Researcher: The target is human calsequestrin-2: LNFPTYDGKDRVVSLSEKNFKQVLKKYDLLCLYYHEPVSSDKVTQKQFQLKEIVLELVAQVLEHKAIGFVMVDAKKEAKLAKKLGFDEEGSLYILKGDRTIEFDGEFAADVLVEFLLDLIEDPVEIISSKLEVQAFERIEDYIKLIGFFKSEDSEYYKAFEEAAEHFQPYIKFFATFDKGVAKKLSLKMNEVDFYEPFMDEPIAIPNKPYTEEELVEFVKEHQRPTLRRLRPEEMFETWEDDLNGIHIVAFAEKSDPDGYEFLEILKQVARDNTDNPDLSILWIDPDDFPLLVAYWEKTFKIDLFRPQIGVVNVTDADSVWMEIPDDDDLPTAEELEDWIEDVLSGKIN

The starting nanobody, numbered sequentially rather than by an antibody scheme, is: QVQLQESGGGLVQAGGSLRLSCTTSRFTFSRYAFSWFRQAPGEEREFVGAISWSGGSTDYADSVKGRFTISRDNAKNTFYLQMNSLKTEDTAVYYCAASKLRYFGYTPSEYDYWGQGTQVTVSS

Folding the sequences together gives this model.
């Protein structure tokens, strides 16, 4: 996204007990920064100012959408914050209808714009043509689900749609009512297939037909694929989902030929090891995290724009990285598997 | 090695405009932050302006703010400096610089790669 220069117009509203009902009534979708009290401390003031500018820029970019942008001071409006259910100062909340979503991603203008645009779309995308099937099939780096239902009035479709709302915009939900599409995708009536990223075959969710609760439970239990892309809009939640205190982290820049090739090798390793519950490789494309590159390069002492794979201890941020020299061939799948085995066995820590 | 090549310099009347370009053949160039510096005879290199890798964050020296605009086209591996309302004080050799780190800095020591420079001369 090309962002305009901030024009200086104040679009972010400070909420108070005097105005909150009017603001909440005006917008179906509201982006709310629940901020710490602004003190005379220079560090806290600077952090607040940076986040305020981000929100003003997002509000400027999305000014023609029906999205409200507001702030709530945690001290000045403590009673209002309690009424609205906010419990973590410094957090960004998205109010959509009756849902309150805690945004657990990078507080950056481009990340927020895309997140909010995805939230105003329907939670389920309907597929009805061959071209749409091909587009669905090309999505490989997201968790995605697809179901075949009699019609949009089906109680089973409605359960599927309700489940999709729980995960919007993080997980992609698709449905078809077309028998031809269902045949192409090998879907039976009321069946839902779950696609783990980068795998050759989906999983048919067992015991059709499903309730909303059964679908939500299944998706929650399967949110840690063998290979997953770290995404800015959920990066902190993903990072908290470690295995035994570590992350196996791979940097591969998809737009770079060496990074693309390394990613293809990582996909093969994942396919060959998807039955290992102790393995989840976290793929980071550094192009997704422009604001964090310098911090990560300093912390890990590596070049994030070259193929890298390492293990990071979540407690102390200690890390060990496989040597992949600039001028050498990329490691083979077998070499990666051997290195991963040494990590998982504790020979590398 | 990253090779940076400036173009677009020349002679212009005060109040006129020029657009400088900085290009590279290296396709990974999109992941670097870029800056323009300038150097008048007998002076140190002076920060002019910078842009983040995505183009989402820019900053400018006070002396050029409002007159110069920085942009980038990552598909063409090209970084631009649009100079308007030029003054004789803008006469200098202009250098394109790139940093391995994805955010920009304000001093020459923060940049790893430099172009050869292009002369801009503003006549009264």
């Amino acid at each position: 996204l090309n962002f305009p220069t901030y024009d200086g117009k104040d679009r972010v509203v400070s909420l108070s007990e005097k105005n909150f009902k009017q603001v909440l009534k005006k917008y179906d979708l509201l982006c709310l920064y629940y901020h710490e009290p602004v003190s005379s401390d220079k560090v806290t003031q600077k952090q607040f100012q940076l986040k305020e500018i981000v929100l003003e820029l997002v509000a400027q970019v999305l000014e023609h959408k029906a999205i409200g942008f507001v702030m709530v001071d945690a001290k000045k409006e403590a009673k209002l914050a309690k009424k609205l259910g906010f419990d973590e100062e410094g957090s960004l909340y998205i109010l959509k209808g009756d849902r309150t979503i805690e945004f657990d991603g990078e507080f950056a203008a481009d990340v927020l714009v895309e997140f909010l645009l995805d939230l105003i779309e329907d939670p389920v995308e309907i597929i009805s043509s061959k071209l749409e099937v091909q587009a669905f099939e090309r999505i490989e780096d997201y968790i995605k689900l697809i179901g075949f239902f009699k019609s949009e009035d089906s109680e089973y479709y409605k359960a599927f749609e309700e489940a999709a709302e729980h995960f919007q915009p993080y997980i992609k939900f698709f449905a078809t009512f077309d028998k031809g599409v269902a045949k192409k995708l090998s879907l039976k009536m009321n069946e839902v297939d779950f696609y783990e990223p980068f795998m050759d075959e989906p999983i048919a969710i067992p015991n059709k037909p499903y309730t909303e609760e059964e679908l939500v439970e299944f998706v929650k239990e399967h949110q840690r694929p063998t290979l997953r892309r770290l995404r800015p809009e959920e990066m902190f939640e993903t990072w908290e989902d470690d295995l035994n205190g570590i992350h196996i982290v791979a940097f591969a820049e998809k737009s770079d030929p060496d990074g693309y090739e390394f990613l293809e090798i990582l996909k093969q390793v994942a396919r060959d090891n998807t039955d290992n519950p102790d393995l989840s490789i976290l793929w980071i494309d550094p192009d997704d995290f422009p604001l964090l590159v310098a911090y990560w390069e300093k912390t890990f002492k590596i070049d994030l724009f070259r193929p890298q794979i390492g293990v990071v201890n979540v407690t102390d941020a200690d890390s060990v990285w496989m040597e992949i020299p600039d001028d050498d061939d990329l490691p083979t799948a077998e070499e990666l598997e051997d290195w991963i085995e040494d990590v998982l066995s504790g020979k590398i820590n | 090695q990253v090779q940076l090549q400036e173009s677009g310099g020349g002679l212009v009347q005060a109040g006129g405009s020029l657009r400088l370009s900085c290009t590279t053949s290296r396709f990974t160039f999109s992941r670097y932050a870029f800056s323009w510096f300038r150097q008048a005879p007998g002076e140190e290199r002076e920060f002019v302006g910078a842009i983040s890798w995505s183009g989402g964050s820019t900053d400018y020296a006070d002396s050029v703010k409002g007159r110069f605009t920085i942009s980038r086209d990552n598909a063409k591996n090209t970084f631009y400096l649009q100079m308007n309302s030029l003054k004789t004080e803008d006469t200098a050799v202009y250098y394109c610089a790139a940093s391995k780190l994805r955010y920009f800095g304000y001093t020459p020591s923060e940049y790893d790669y430099w172009g050869q420079g292009t002369q801009v001369t503003v006549s009264s």

Modeller: All structures and binding effects here are computed predictions, with no experimental measurements behind them.

Researcher: Does methionine in place of the binder's Arg31, in CDR1, affect binding at all?

Modeller: Not really; the prediction is equally poor. Neither version has a reliable pose, and Arg31 stays.

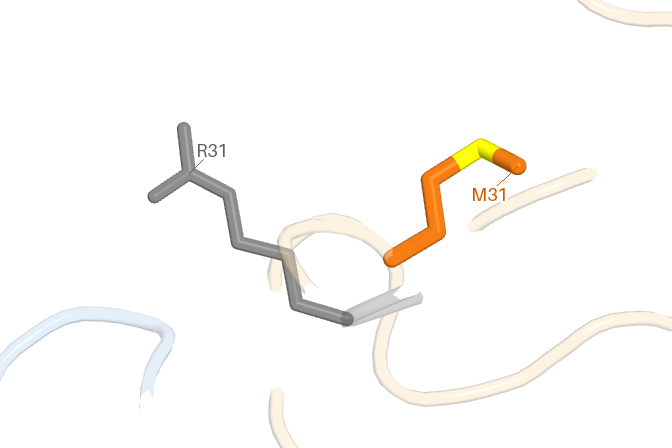
Methionine (orange) in place of Arg31 (gray), with no target residue (otherwise blue) near enough to draw. Throughout, dashed lines are the polar contacts of just the one model drawn; the discussion ignores those that don't recur across predictions.

Researcher: Do glycine in place of Arg26 in CDR1 and tryptophan in place of Phe104 in CDR3 improve binding?

Modeller: No, predicted binding is just as poor, with no dependable pose. Both are dropped.

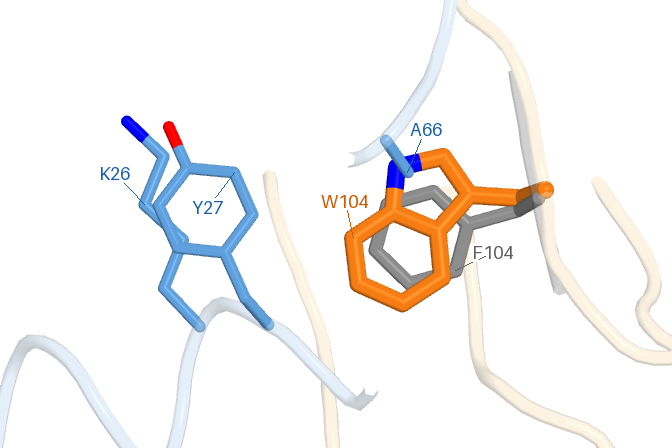
Tryptophan in place of Phe104, with target Lys26, Tyr27 and Ala66.

Researcher: Might glycine, glutamate and methionine in place of Arg26, Leu101 and Arg102 weaken binding?

Modeller: No; it should be similarly poor. Making CDR3 more negative this way settles no pose, and nothing is kept.

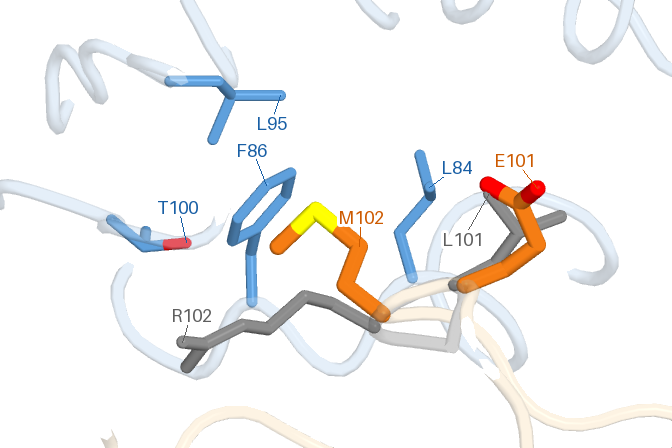
Glutamate and methionine in place of Leu101 and Arg102, with target Leu84 and Leu95.

Researcher: Do glycine in place of Arg26 and tyrosine in place of Leu101 do anything?

Modeller: Not really; predicted binding stays poor and the pose uncertain. This mutant nevertheless carries forward as the best design so far.

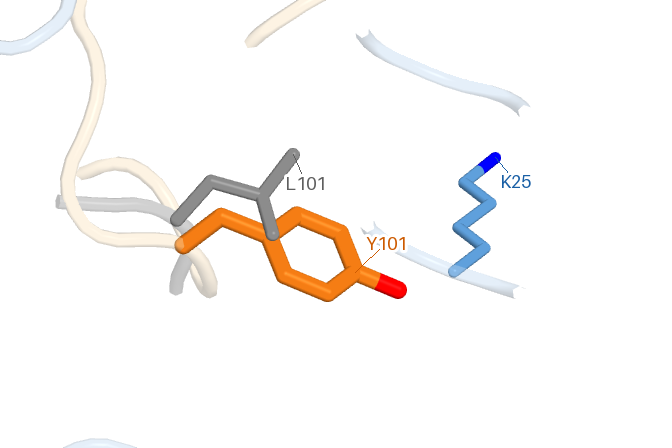
Tyrosine in place of Leu101, with target Lys25.

Researcher: Do aspartate in place of Ser99 and leucine in place of Tyr101 help?

Modeller: No, these CDR3 mutations are predicted to be neutral. Docking remains unresolved, and neither stays.

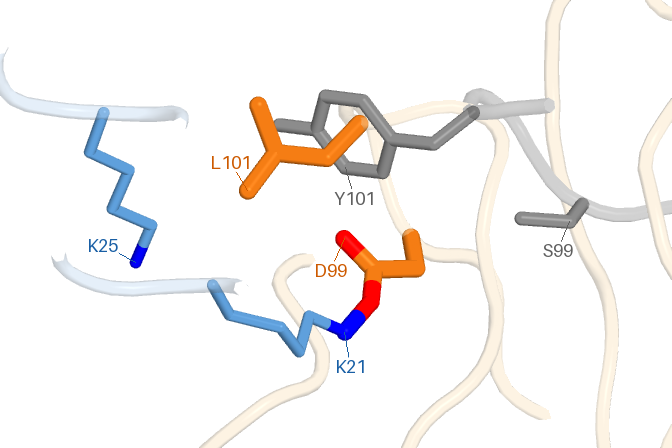
Aspartate and leucine in place of Ser99 and Tyr101, with target Lys21 and Lys25.

Researcher: Might leucine in place of Tyr101 and lysine in place of Arg102 worsen binding?

Modeller: No; similarly poor binding is expected. Lysine preserves the positive charge, no clear pose emerges, and both are dropped.

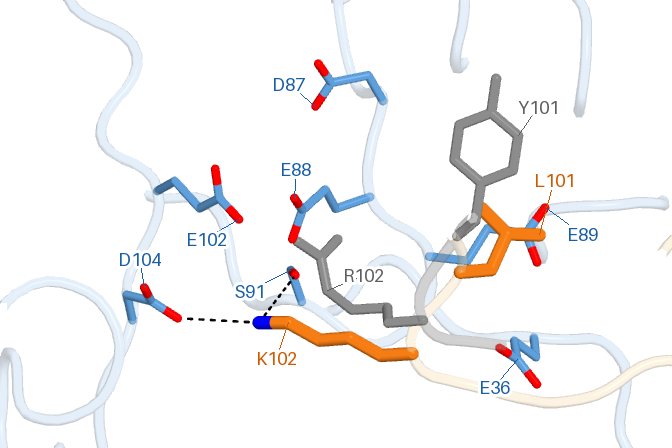
Leucine and lysine in place of Tyr101 and Arg102, with target Asp87, Glu88 and Glu89.

Researcher: Do threonine in place of Tyr101 and isoleucine in place of Arg102 change anything?

Modeller: Yes, predicted binding strengthens greatly, and both are kept. A credible pose appears, with Ile102 against target Leu84 and Leu95, while Thr101 makes no lasting contact. A branched hydrocarbon plausibly suits those leucines, though this mutant cannot separate the two mutations.

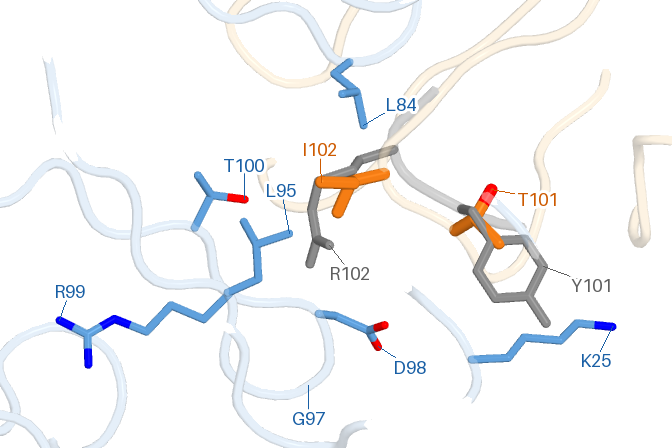
Threonine and isoleucine in place of Tyr101 and Arg102, with target Leu84 and Leu95.

Researcher: Do lysine in place of Thr28, in CDR1, and arginine in place of Ile102 improve binding?

Modeller: No, predicted binding is far worse, so neither stays. The pose becomes unreliable, taking with it Ile102's leucine contacts and Thr28's light touch on target Glu212.

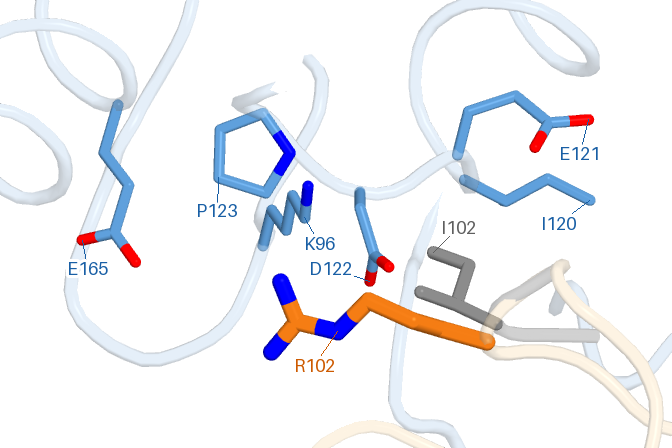
Arginine in place of Ile102, with target Lys96, Glu121 and Asp122.

Researcher: Might lysine, leucine and arginine in place of Thr28, Thr101 and Ile102 weaken binding?

Modeller: Yes, far poorer binding is expected, and all are dropped. The pose is lost, so a neighbouring leucine apparently cannot stand in for Ile102.

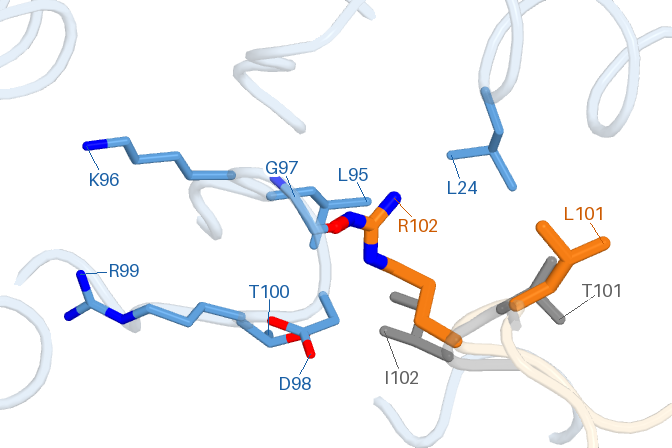
Leucine and arginine in place of Thr101 and Ile102, with target Leu24 and Leu95.

Researcher: Does lysine in place of Ile102 do anything alone?

Modeller: Yes, it greatly weakens predicted binding and leaves no trustworthy pose. Ile102 stays; this design probably depends on its hydrophobic contact with target Leu84 and Leu95.

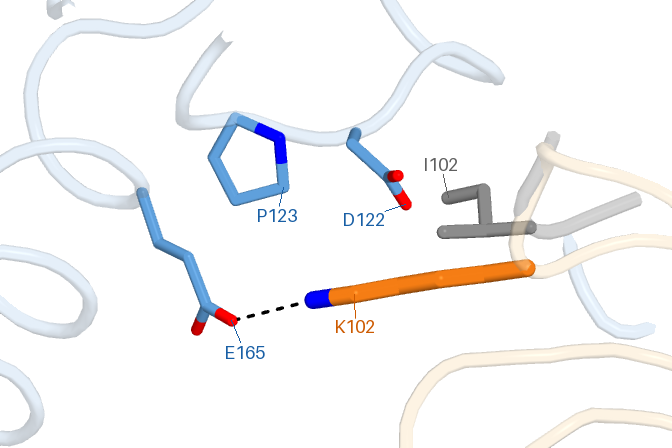
Lysine in place of Ile102, with target Asp122, Pro123 and Glu165.

Researcher: Do lysine, arginine and aspartate in place of Thr28, Ile102 and Gly105 improve binding?

Modeller: Yes, predicted binding improves, making this the best design so far. Where Gly105 had no stable contact, Asp105 forms salt bridges with target Lys21 and Lys83. Lys28 lies against target Glu162 and pairs with Glu165 and Glu212. Arg102 gives up target Leu84, keeps Leu95 and hydrogen-bonds to Gly97's backbone. Binder Tyr106 also meets target Lys79, and Arg31 meets target Arg99 despite their like charges.

Without Asp105, the other two mutations fared far worse, so aspartate makes the difference. Its salt bridges may anchor CDR3 well enough to accommodate arginine.

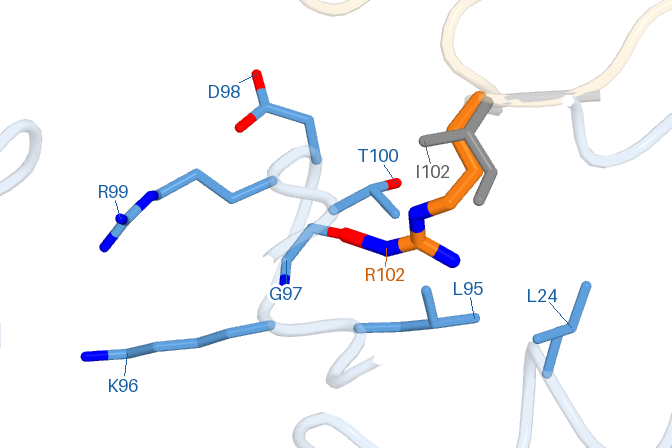
Arginine in place of Ile102, with target Leu95, Gly97 and Thr100.

Researcher: Might leucine, aspartate, threonine and tyrosine in place of Phe29, Ser30, Ala98 and Thr101 worsen binding?

Modeller: No; slightly better binding is expected, and all are kept. None of these CDR1 and CDR3 positions steadily touches the target, before or after. Ser57 loses its contact with target Lys82, and Asp105 its bridge to Lys83, so the contacts don't explain the gain.

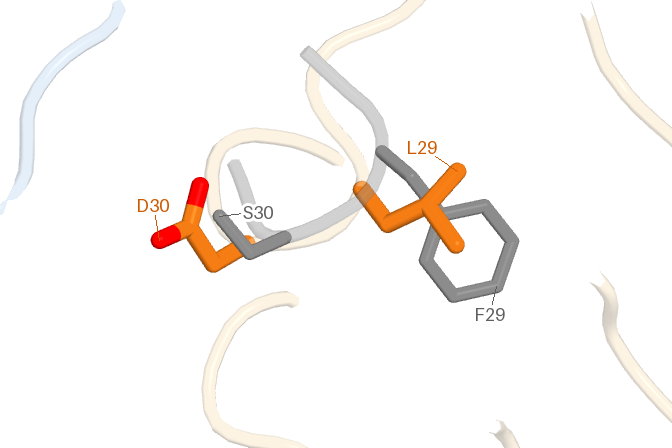
Leucine and aspartate in place of Phe29 and Ser30, with no target residue near enough to draw.

Researcher: Do arginine, serine and threonine in place of Lys28, Gly56 and Ser57 affect binding?

Modeller: Not really; the prediction is about the same, and none stays. Arg28 keeps the salt bridge to target Glu212 but trades one with Glu162 for a hydrogen bond to His166. In CDR2, Ser56 hydrogen-bonds to target Asp87, which glycine only grazed, and Thr57 to Lys82's backbone. The added contacts bring no net benefit.

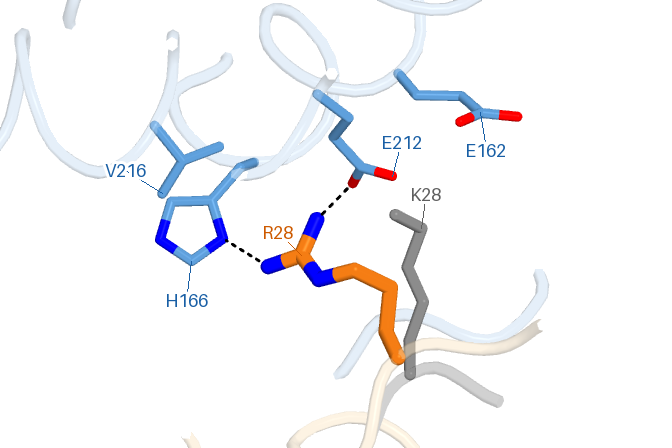
Arginine in place of Lys28, with target Glu162, His166 and Glu212.

Researcher: Does alanine in place of Ser99 improve binding?

Modeller: No, it's predicted to be roughly neutral, and Ser99 stays. Neither residue engages the target consistently. Elsewhere, Arg102 gains contact with target Asp98, while Lys28 loses its bridge to target Glu212 and Tyr103 its contact with target Lys83.

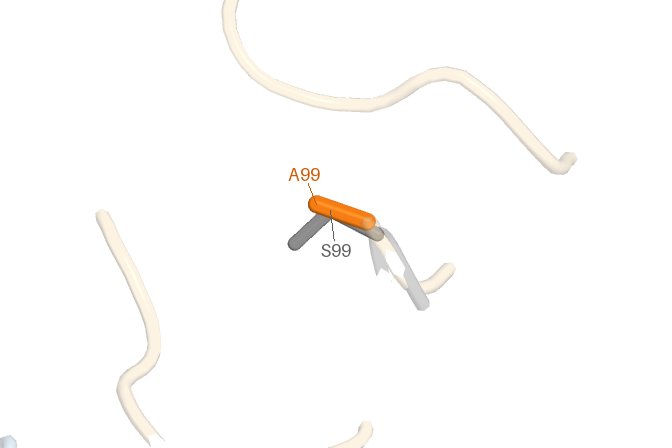
Alanine in place of Ser99, with no target residue near enough to draw.

Researcher: Might threonine in place of Ser57 and lysine in place of Thr98 weaken binding?

Modeller: No; better binding is expected, and both are kept. Ser57 rested only on target Gly85; Thr57 also presses against Lys82 and hydrogen-bonds to its backbone. Binder Trp53 gains contact with Gly85, and Asp105 recovers its Lys83 bridge. Lys98 has no stable target partner, but threonine made the same contacts in an earlier neutral mutant, so it cannot take sole credit.

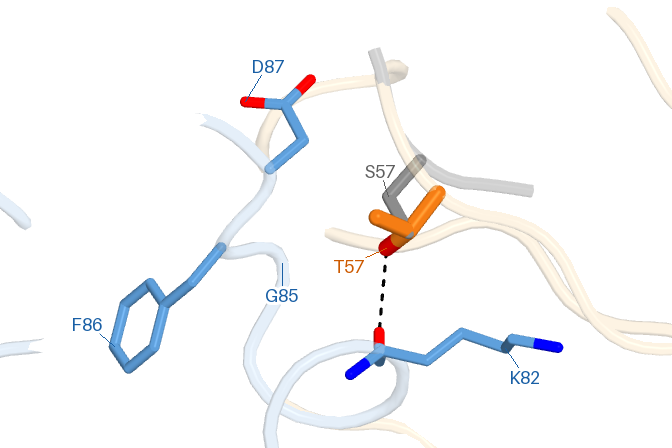
Threonine in place of Ser57, with target Lys82 and Gly85.

Researcher: Do serine, asparagine and arginine in place of Thr57, Ser99 and Lys100 change anything?

Modeller: Yes, they weaken predicted binding and are dropped. Ser57 keeps the backbone hydrogen bond but no longer nestles against target Lys82 and Gly85. Threonine's methyl group may matter, although the CDR3 mutations, neither steadily touching the target, could act indirectly.

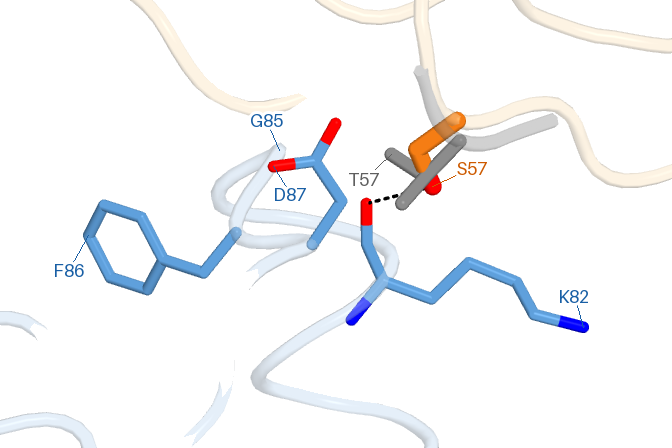
Serine in place of Thr57, with target Lys82 and Gly85.

Researcher: Do asparagine in place of Arg31 and phenylalanine in place of Thr57 improve binding?

Modeller: No, predicted binding is far worse, and neither stays. Asn31 avoids the like charge of target Arg99 but forfeits the salt bridge to Asp98. Phe57 extends to target Phe86 and Asp87, but its ring cannot make threonine's hydrogen bond. Lys28 also loses its Glu212 bridge. The lost polar interactions may outweigh the new contacts, though either mutation could be responsible.

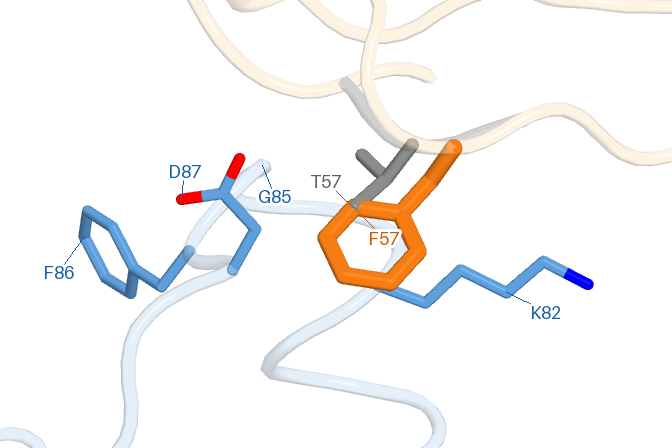
Phenylalanine in place of Thr57, with target Lys82, Gly85, Phe86 and Asp87.

Researcher: Which design is best overall?

Modeller: The one carrying Gly26, Lys28, Leu29, Asp30, Thr57, Lys98, Tyr101 and Asp105, predicted to bind far better than the start, with a confidently modelled interface: QVQLQESGGGLVQAGGSLRLSCTTSGFKLDRYAFSWFRQAPGEEREFVGAISWSGGTTDYADSVKGRFTISRDNAKNTFYLQMNSLKTEDTAVYYCAKSKYRYFDYTPSEYDYWGQGTQVTVSS

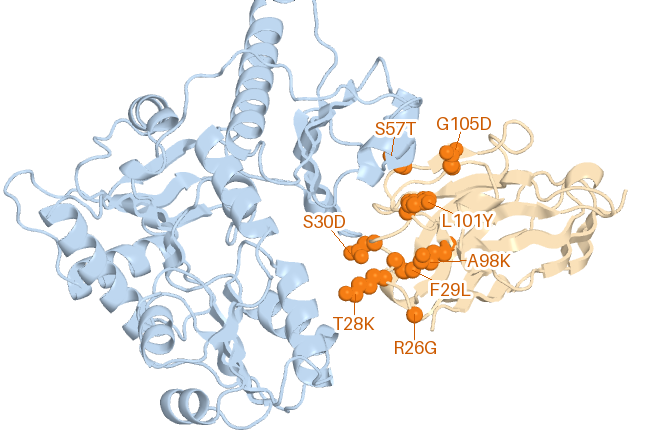
The final complex, target pale blue and binder pale orange, with side chains differing from the start as orange spheres.

Researcher: What does this target want from a binder?

Modeller: The predictions favor a CDR3 combining acidic and aromatic side chains. Asp105 pairs with target Lys21 and Lys83, and Glu110 with Lys21. Tyr103 covers target Phe20, Leu24 and Leu84, while Phe104 and Tyr106 lie along the helix bearing target Lys79, Lys82 and Lys83. Position 102 should reach target Leu95, using isoleucine or, alongside Asp105, an arginine that also bonds to nearby target backbone.

In CDR2, they favor Trp53, Ser54 and a compact Thr57, hydrogen-bonding to the target backbone from Lys82 to Gly85. In CDR1, they favor positive residues facing acids: Lys28 for target Glu212, and Arg31, assisted by Tyr32, for target Asp98.

They disfavor a positive residue at 102 without Asp105 and, less certainly because those mutations came with others, shrinking Thr57, making it bulky or removing Arg31's charge.